# A nanobody against a Maritimibacter antibiotic biosynthesis monooxygenase

## The starting design and how it sits

The target is an antibiotic biosynthesis monooxygenase from Maritimibacter, possibly a single domain of it, and the binder is a nanobody. Every structure and binding effect described here is a computed prediction, and none of the designs has been made or measured.

Target sequence: MYKFIITIDCVPGGREKILARAPVAQAATRAEAGCLQYDFFACTDKPERLVFVETWQDRAAHDFHMEQGHTKDFIAFHEQFHDRLVFETVQPATDQ

Starting design: EVQLVESGGGLVQAGGSLRLSCVASGITLGNNSLAWYRQPPGNERDWVATILLRVGVYADSVKGRFTVSRDNAKNTLYLQMNSLEPEDTATYYCWDSYHRIWGQGTLVTVSS

Predicted starting complex, target first:
Amino acid sequence: MYKFIITIDCVPGGREKILARAPVAQAATRAEAGCLQYDFFACTDKPERLVFVETWQDRAAHDFHMEQGHTKDFIAFHEQFHDRLVFETVQPATDQ
Amino acid sequence: EVQLVESGGGLVQAGGSLRLSCVASGITLGNNSLAWYRQPPGNERDWVATILLRVGVYADSVKGRFTVSRDNAKNTLYLQMNSLEPEDTATYYCWDSYHRIWGQGTLVTVSS
């Protein structure tokens, strides 16, 4: 399992523009065989903050996703609207 | 201290090529979203290219001519610029969106 959290702090008005594209991005991404989760969340009290949560079956599924035309188009689109982007790999807690 | 330092700018004739480098210190460039911007003389700073992980995306004005890449072993972001045009004349900046840090810029001048 291969999981990411992406936090974007948008320029003013940018979150609404990104979220307007979100249904199209979710539909295309969730159609990929290795996609387990592709969800967008709006922060309730920071009007320009949004979070993606992505879960992939394995690294190969995510590598395939990153090469798709729809993925590249969406990255190019939202680059215009973010003031800060934080990309975090999530790992399960371990007993060790 | 976290720094981004660009290099590789200079004077080049139209049709020529340059490779810009942006070396980071004090951070690892791993998963950060990294970008190139440019500021033409007397104009605002414009987005040029972004790399996220290993995938590059580009402004329409540079697609097919410019390539962004990253070498994690050297902690360096690159911009390969081919088929340069006078309209590409600008100061080029690298940008780390995670740390919100700009480099100091490197000047590219393309003569006709």

Residues are numbered sequentially along each chain, not by an antibody scheme.

The nanobody sits across a helical surface of the target and a neighboring strand. Its CDR2 residues Leu52, Leu53, Val55 and Val57 cover a patch formed by the target's Met66, Lys72, Ile75, Ala76 and Phe87, while its Arg54 makes a salt bridge to the target's Asp63. The binder's Tyr37, Trp47 and Thr50 gather around the target's Glu79. Along the strand, Ser33 of CDR1 touches the target's Leu85, and Tyr98 and Arg100 of CDR3 meet the target's Asp83, Arg84 and Val86.

## CDR2 and CDR3 across the helices and strand

V55A is predicted to destabilize the complex relative to the starting design. The binder's Val55 rests against the target's Met66 and Lys72, and alanine probably falls short of them. The mutant cannot be placed reliably on the target, so this explanation rests on the old contacts alone.

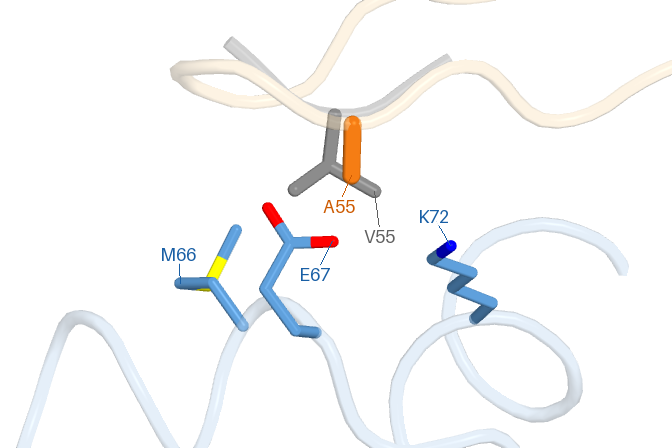
V55A overlaid on the earlier design's pose near Met66, Glu67 and Lys72, with the old side chain gray, the new one orange and the target's residues blue. Each close-up shows one of several predicted models, with close polar atoms joined by dashes; the description keeps to bonds found in a majority of the models.

S97Y, in CDR3, greatly destabilizes the modelled complex. The binder's Ser97 only grazes the target's stretch from His82 to Leu85. With tyrosine, no dependable binding pose emerges, perhaps because a broad, rigid ring fits poorly here.

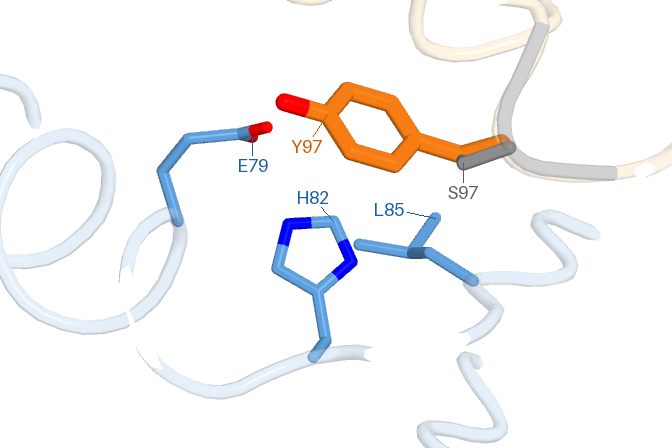
S97Y overlaid on the earlier design's pose, with the target's Glu79, His82 and Leu85.

A large destabilization is predicted for Y98D, whose placement is uncertain. The binder's Tyr98 makes a backbone hydrogen bond to the target's Arg84 and lies against Val86. Aspartate could keep a backbone bond in principle, but it offers less nonpolar surface and brings a negative charge to a strand that carries several acidic residues.

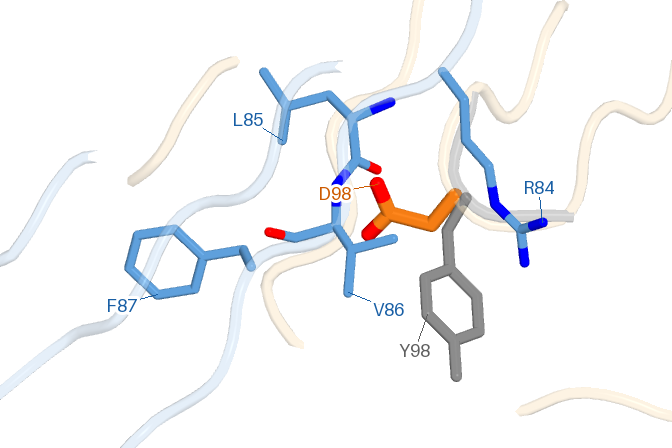
Y98D overlaid on the earlier design's pose, beside the target's strand from Arg84 to Phe87.

L53T is also predicted to destabilize the complex severely. The binder's Leu53 leans on the ring of the target's Phe87, and the shorter, more polar threonine would probably cover it less well. The model finds no trustworthy pose to confirm this.

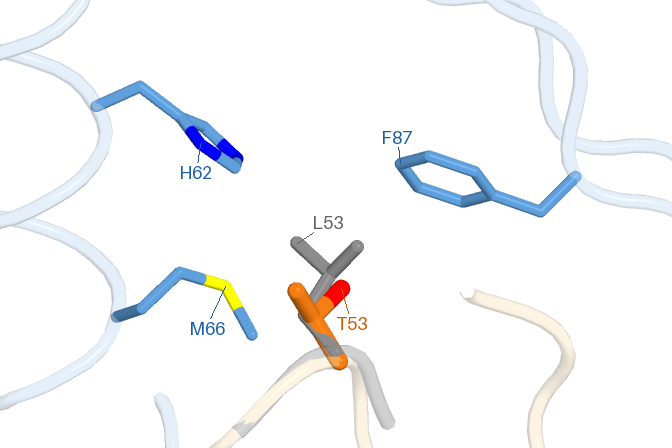
L53T overlaid on the earlier design's pose, with the target's His62, Met66 and Phe87.

With T50Y, the computed complex is far less stable. The binder's Thr50 sits against the target's Glu79 and hydrogen-bonds to it. Tyrosine also has a hydroxyl, but holds it much farther from the backbone, so it may overshoot and crowd the site. Its actual position is unresolved.

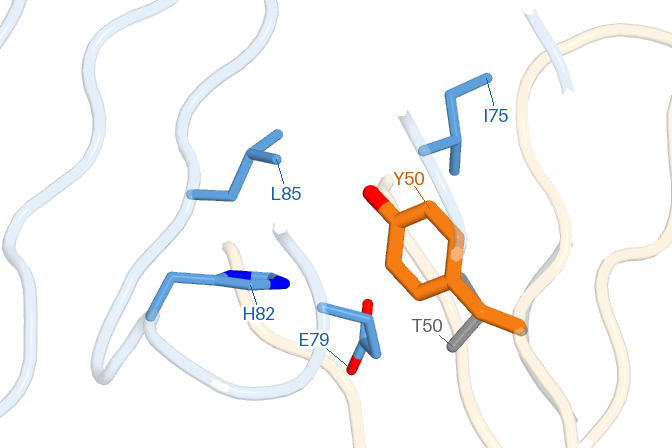
T50Y overlaid on the earlier design's pose, among the target's Ile75, Glu79, His82 and Leu85.

V57P is predicted to destabilize the complex greatly and yields no convincing pose. The binder's Val57 lies along the target's helix at Lys72, Ile75 and Ala76. Proline restricts the backbone and removes an amide hydrogen, which may distort this end of CDR2. The starting design remains the best design so far.

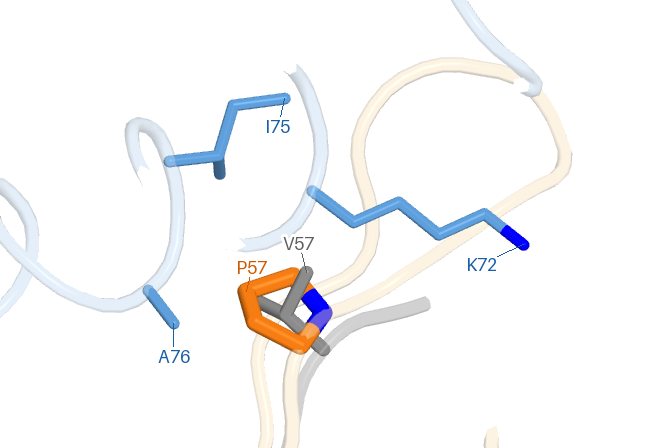
V57P overlaid on the earlier design's pose, facing the target's Lys72, Ile75 and Ala76.

## CDR3 along the strand

S97K is predicted to stabilize the complex greatly, and the mutant becomes the best design so far. Where serine hardly made contact, the binder's Lys97 forms a salt bridge with the target's Glu79 and hydrogen bonds to the backbones of Glu79 and His82. It also rests against His82, with a further hydrogen bond, and pairs backbone to backbone with Leu85. Elsewhere, the binder's Trp95 gains contact with the target's Asp83, while Tyr37 loses its hydrogen bond to Glu79. Backbone carbonyls at the end of a helix are good partners for a positive group, and lysine's long, flexible chain seems suited to reaching them.

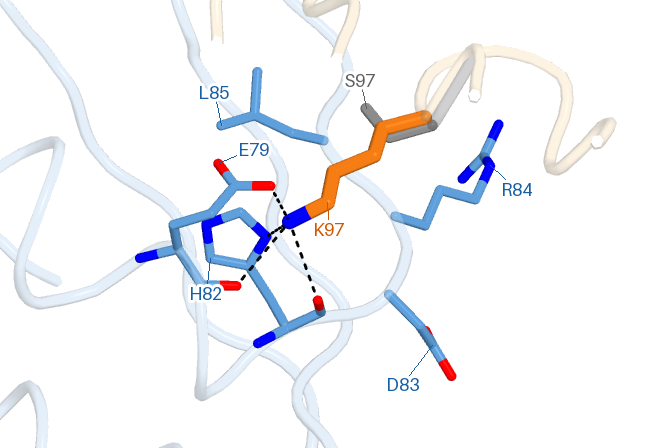
S97K with the target's Glu79 and the stretch from His82 to Leu85.

Adding Y98R stabilizes the predicted complex further, so it is carried forward with S97K. The binder's Arg98 keeps tyrosine's backbone hydrogen bond to the target's Arg84 and its contact with Val86, so the contacts do not explain the gain. Longer-range attraction to acidic target residues, such as Glu88 along the same strand, is a possibility.

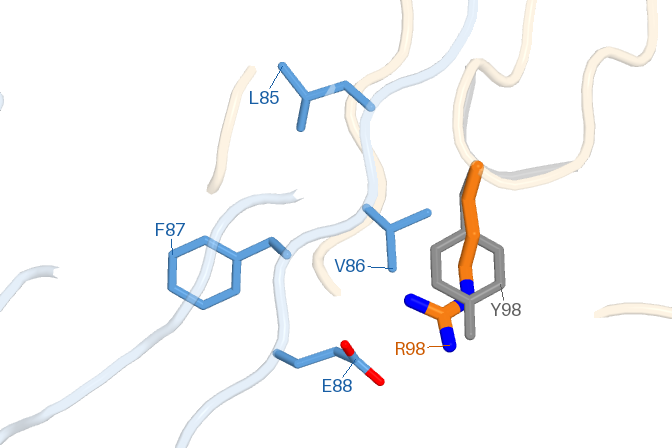
Y98R beside the target's Leu85, Val86, Phe87 and Glu88.

R98K leaves predicted stability essentially unchanged, and arginine stays. Lysine meets the target's Arg84 and Val86 in the same way. This suggests that a long, positively charged side chain matters more here than arginine's particular shape.

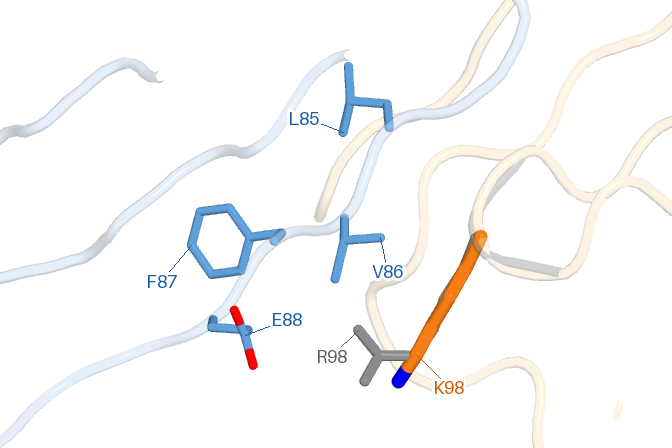
R98K alongside the target's strand from Leu85 to Glu88.

## CDR2 at Met66 and Phe87

L53F is predicted to destabilize the complex. In the best design so far, the binder's Leu53 touches the target's Met66 and Phe87, and phenylalanine keeps both while adding His62. However, the binder's Lys97 loses its hydrogen bonds to the backbones of Glu79 and His82, and no longer rests against His82. New contacts from Trp95 to His82 and from Lys97 to Leu85 evidently do not compensate. The larger ring may shift how the whole nanobody sits.

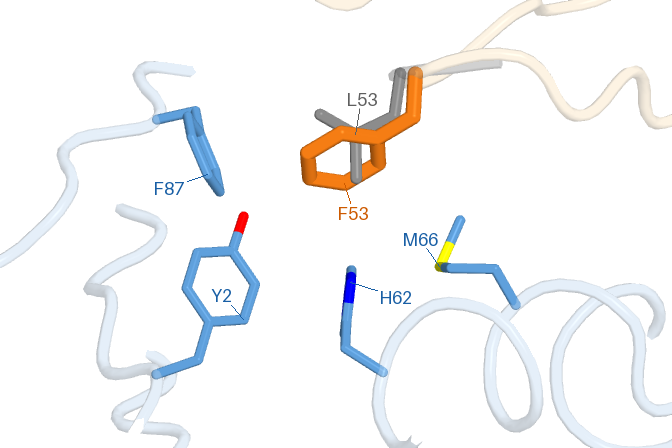
L53F among the target's Tyr2, His62, Met66 and Phe87.

The model also has L52K destabilizing the complex. Lysine retains leucine's contact with the target's Met66 and reaches Phe87, but brings a charge into largely nonpolar surroundings without finding a salt bridge. The cost of shedding its water is a likely penalty. Other contacts shuffle: the binder's Leu53 trades the target's Met66 for Phe4, Val55 leaves Lys72, and Ser33 leaves Leu85.

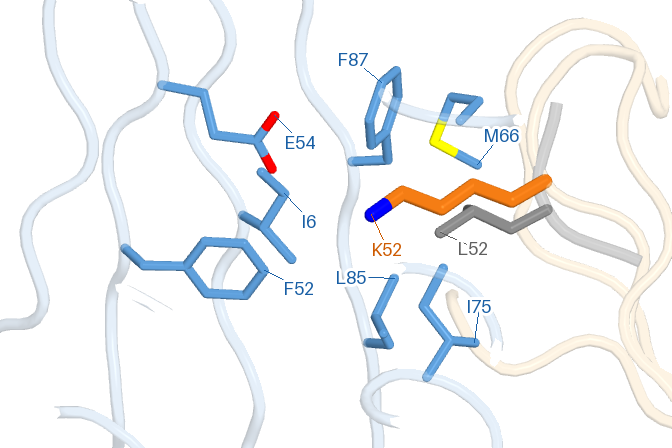
L52K with target residues including Ile6, Glu54, Met66, Ile75, Leu85 and Phe87.

## CDR3 at Asp9, Asp83 and Glu79

R100H lowers the predicted stability of the complex. The binder's Arg100 makes salt bridges to the target's Asp9 and Asp83, although it lies close to the like-charged Arg84. Histidine stays against Asp83 and hydrogen-bonds to its backbone, but is shorter and mostly neutral, and the salt bridges disappear. They appear to be worth more than any relief from repulsion, though small contact shifts in CDR2 may contribute too.

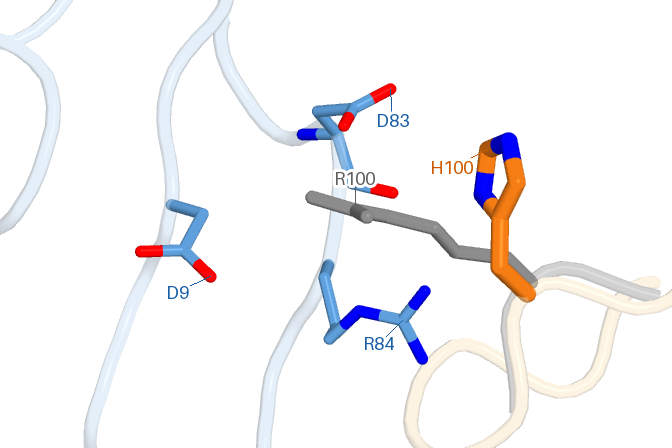
R100H with the target's Asp9, Asp83 and Arg84.

The reversion K97S is predicted to destabilize the complex greatly. Serine still hydrogen-bonds to the backbone of the target's Leu85, but the links to Glu79 and His82 are gone. The binder's Trp95 also loses Asp83, and Arg100 loses its salt bridge to Asp9. Lysine thus appears to support the neighboring CDR3 contacts as well as making its own.

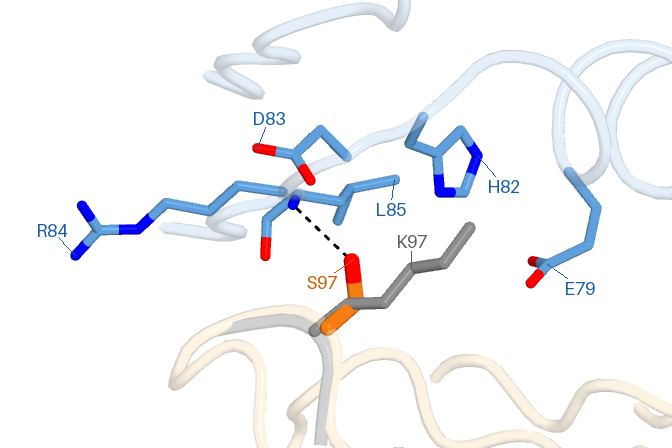
K97S beside the target's Glu79, His82, Asp83, Arg84 and Leu85.

## The edges of the site

V55R strongly destabilizes the predicted complex, leaving its pose in doubt. Arginine would put a long, charged side chain where the binder's valine meets the target's Met66 and the positive Lys72. Taken with the alanine mutant, this suggests a preference for a compact hydrophobic group large enough to touch both.

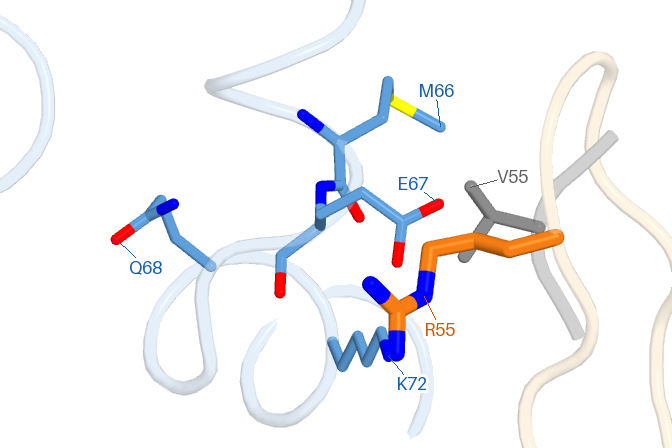
V55R overlaid on the earlier design's pose, near the target's Met66, Glu67, Gln68 and Lys72.

For R98L, the prediction is a less stable complex. Leucine preserves the backbone bond to the target's Arg84 and the contact with Val86, so the contacts again do not account for the change. Charge fits the whole series: arginine and lysine fare best, neutral tyrosine and leucine trail arginine, and aspartate falls far below tyrosine.

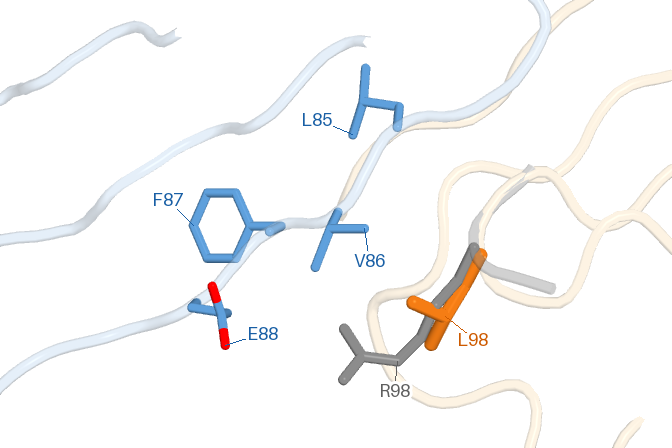
R98L next to the target's Leu85, Val86, Phe87 and Glu88.

K97A is predicted to destabilize the complex sharply, and no reliable pose is found. A methyl group cannot replace lysine's side-chain bonds to the target's Glu79 and His82. Since serine and tyrosine also fare much worse than lysine, reach and positive charge together seem to be what counts.

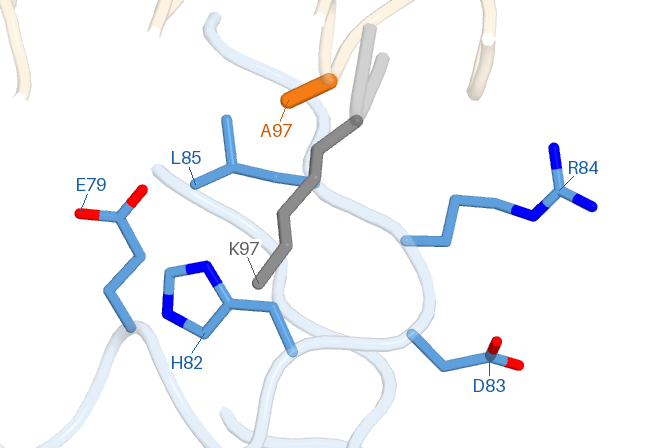
K97A overlaid on the earlier design's pose, with the target's Glu79 and His82 through Leu85.

V57F makes no appreciable difference to predicted stability, and valine is kept. Phenylalanine still touches the target's Lys72 and Ile75, exchanging Ala76 for Met66. Among other shifts, the binder's Asn31 gains the target's Phe87, while Leu53 loses Met66 and Lys97 loses its bond to the Glu79 backbone. The gains and losses may cancel, and the position seems to accept bulk more readily than proline's constraint.

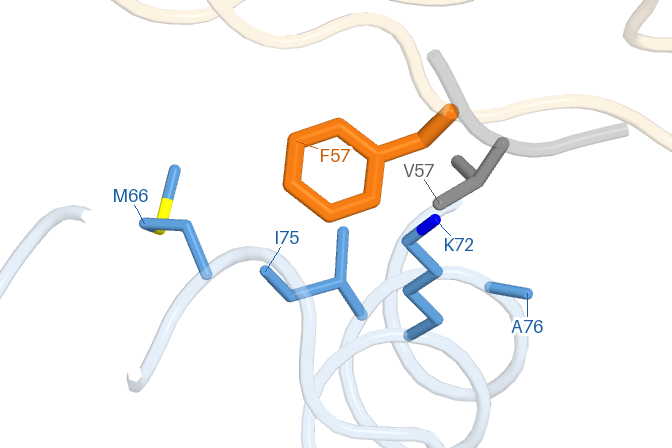
V57F against the target's Met66, Lys72, Ile75 and Ala76.

R100Y destabilizes the computed complex. Tyrosine remains against the target's Asp83 but gives up the salt bridges to Asp9 and Asp83 and the contact with Arg84. As with histidine, a ring seems a poor substitute for a positive charge beside these carboxylates.

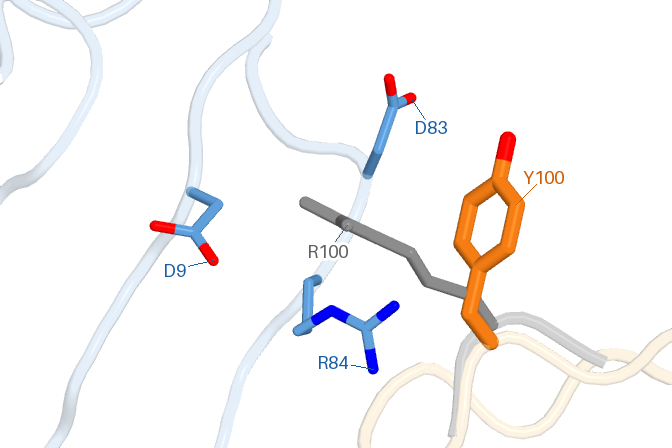
R100Y near the target's Asp9, Asp83 and Arg84.

S33Y, in CDR1, is predicted to stabilize the complex and is carried forward. Serine touches only the target's Leu85, whereas the binder's Tyr33 also reaches Ile75, His78, Glu79 and His82, and hydrogen-bonds to Glu79. The binder's Leu52 regains contact with Phe87, while Thr50 sits less closely against Glu79 but keeps its hydrogen bond. The ring appears to fill space between helix and strand that serine left open.

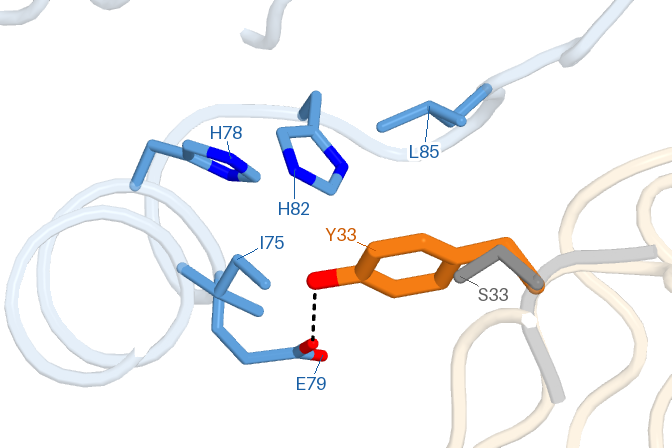
S33Y among the target's Ile75, His78, Glu79, His82 and Leu85.

## What the target wants from a binder

The best design overall is S33Y/S97K/Y98R. It is predicted to form a far more stable complex than the starting design, and its interface is modelled with confidence.

Final design: EVQLVESGGGLVQAGGSLRLSCVASGITLGNNYLAWYRQPPGNERDWVATILLRVGVYADSVKGRFTVSRDNAKNTLYLQMNSLEPEDTATYYCWDKRHRIWGQGTLVTVSS

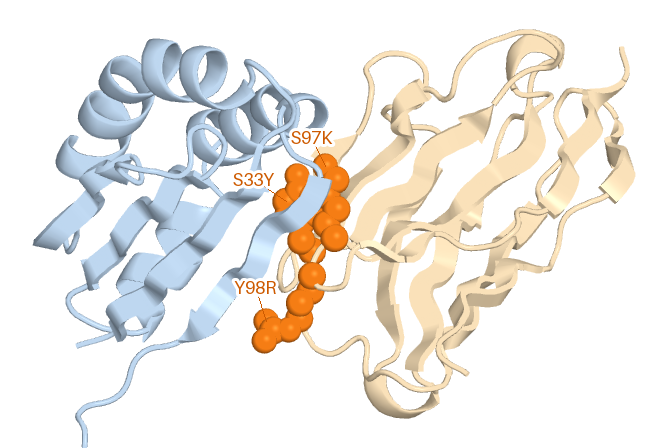
The whole final complex, with the target pale blue, the binder pale orange and the side chains that differ from the start as orange spheres.

The predictions favor a binder organized around the target's Glu79. Lysine at binder position 97 gives the largest computed gain, engaging that carboxylate and the nearby backbone. Tyrosine at 33 fills the adjacent space, and the binder's Tyr37, Trp47 and Thr50 complete the surroundings. Along the target's strand, the predictions favor positive charge: arginine or lysine at binder position 98, and arginine at 100 facing the target's Asp9 and Asp83.

Over the target's Met66, Phe87 and the helix face around Ile75, they favor hydrophobic side chains of moderate size: leucine at binder positions 52 and 53, and valine at 55 and 57, with phenylalanine tolerated at 57. The binder's Arg54 keeps its salt bridge to Asp63, but is never varied.

The predictions argue against positive charge at binder positions 52 and 55, smaller replacements at 53 and 55, aromatic rings at 50, 53, 97 and 100, and proline at 57. They also disfavor a short side chain at 97 and a neutral or, especially, acidic one at 98.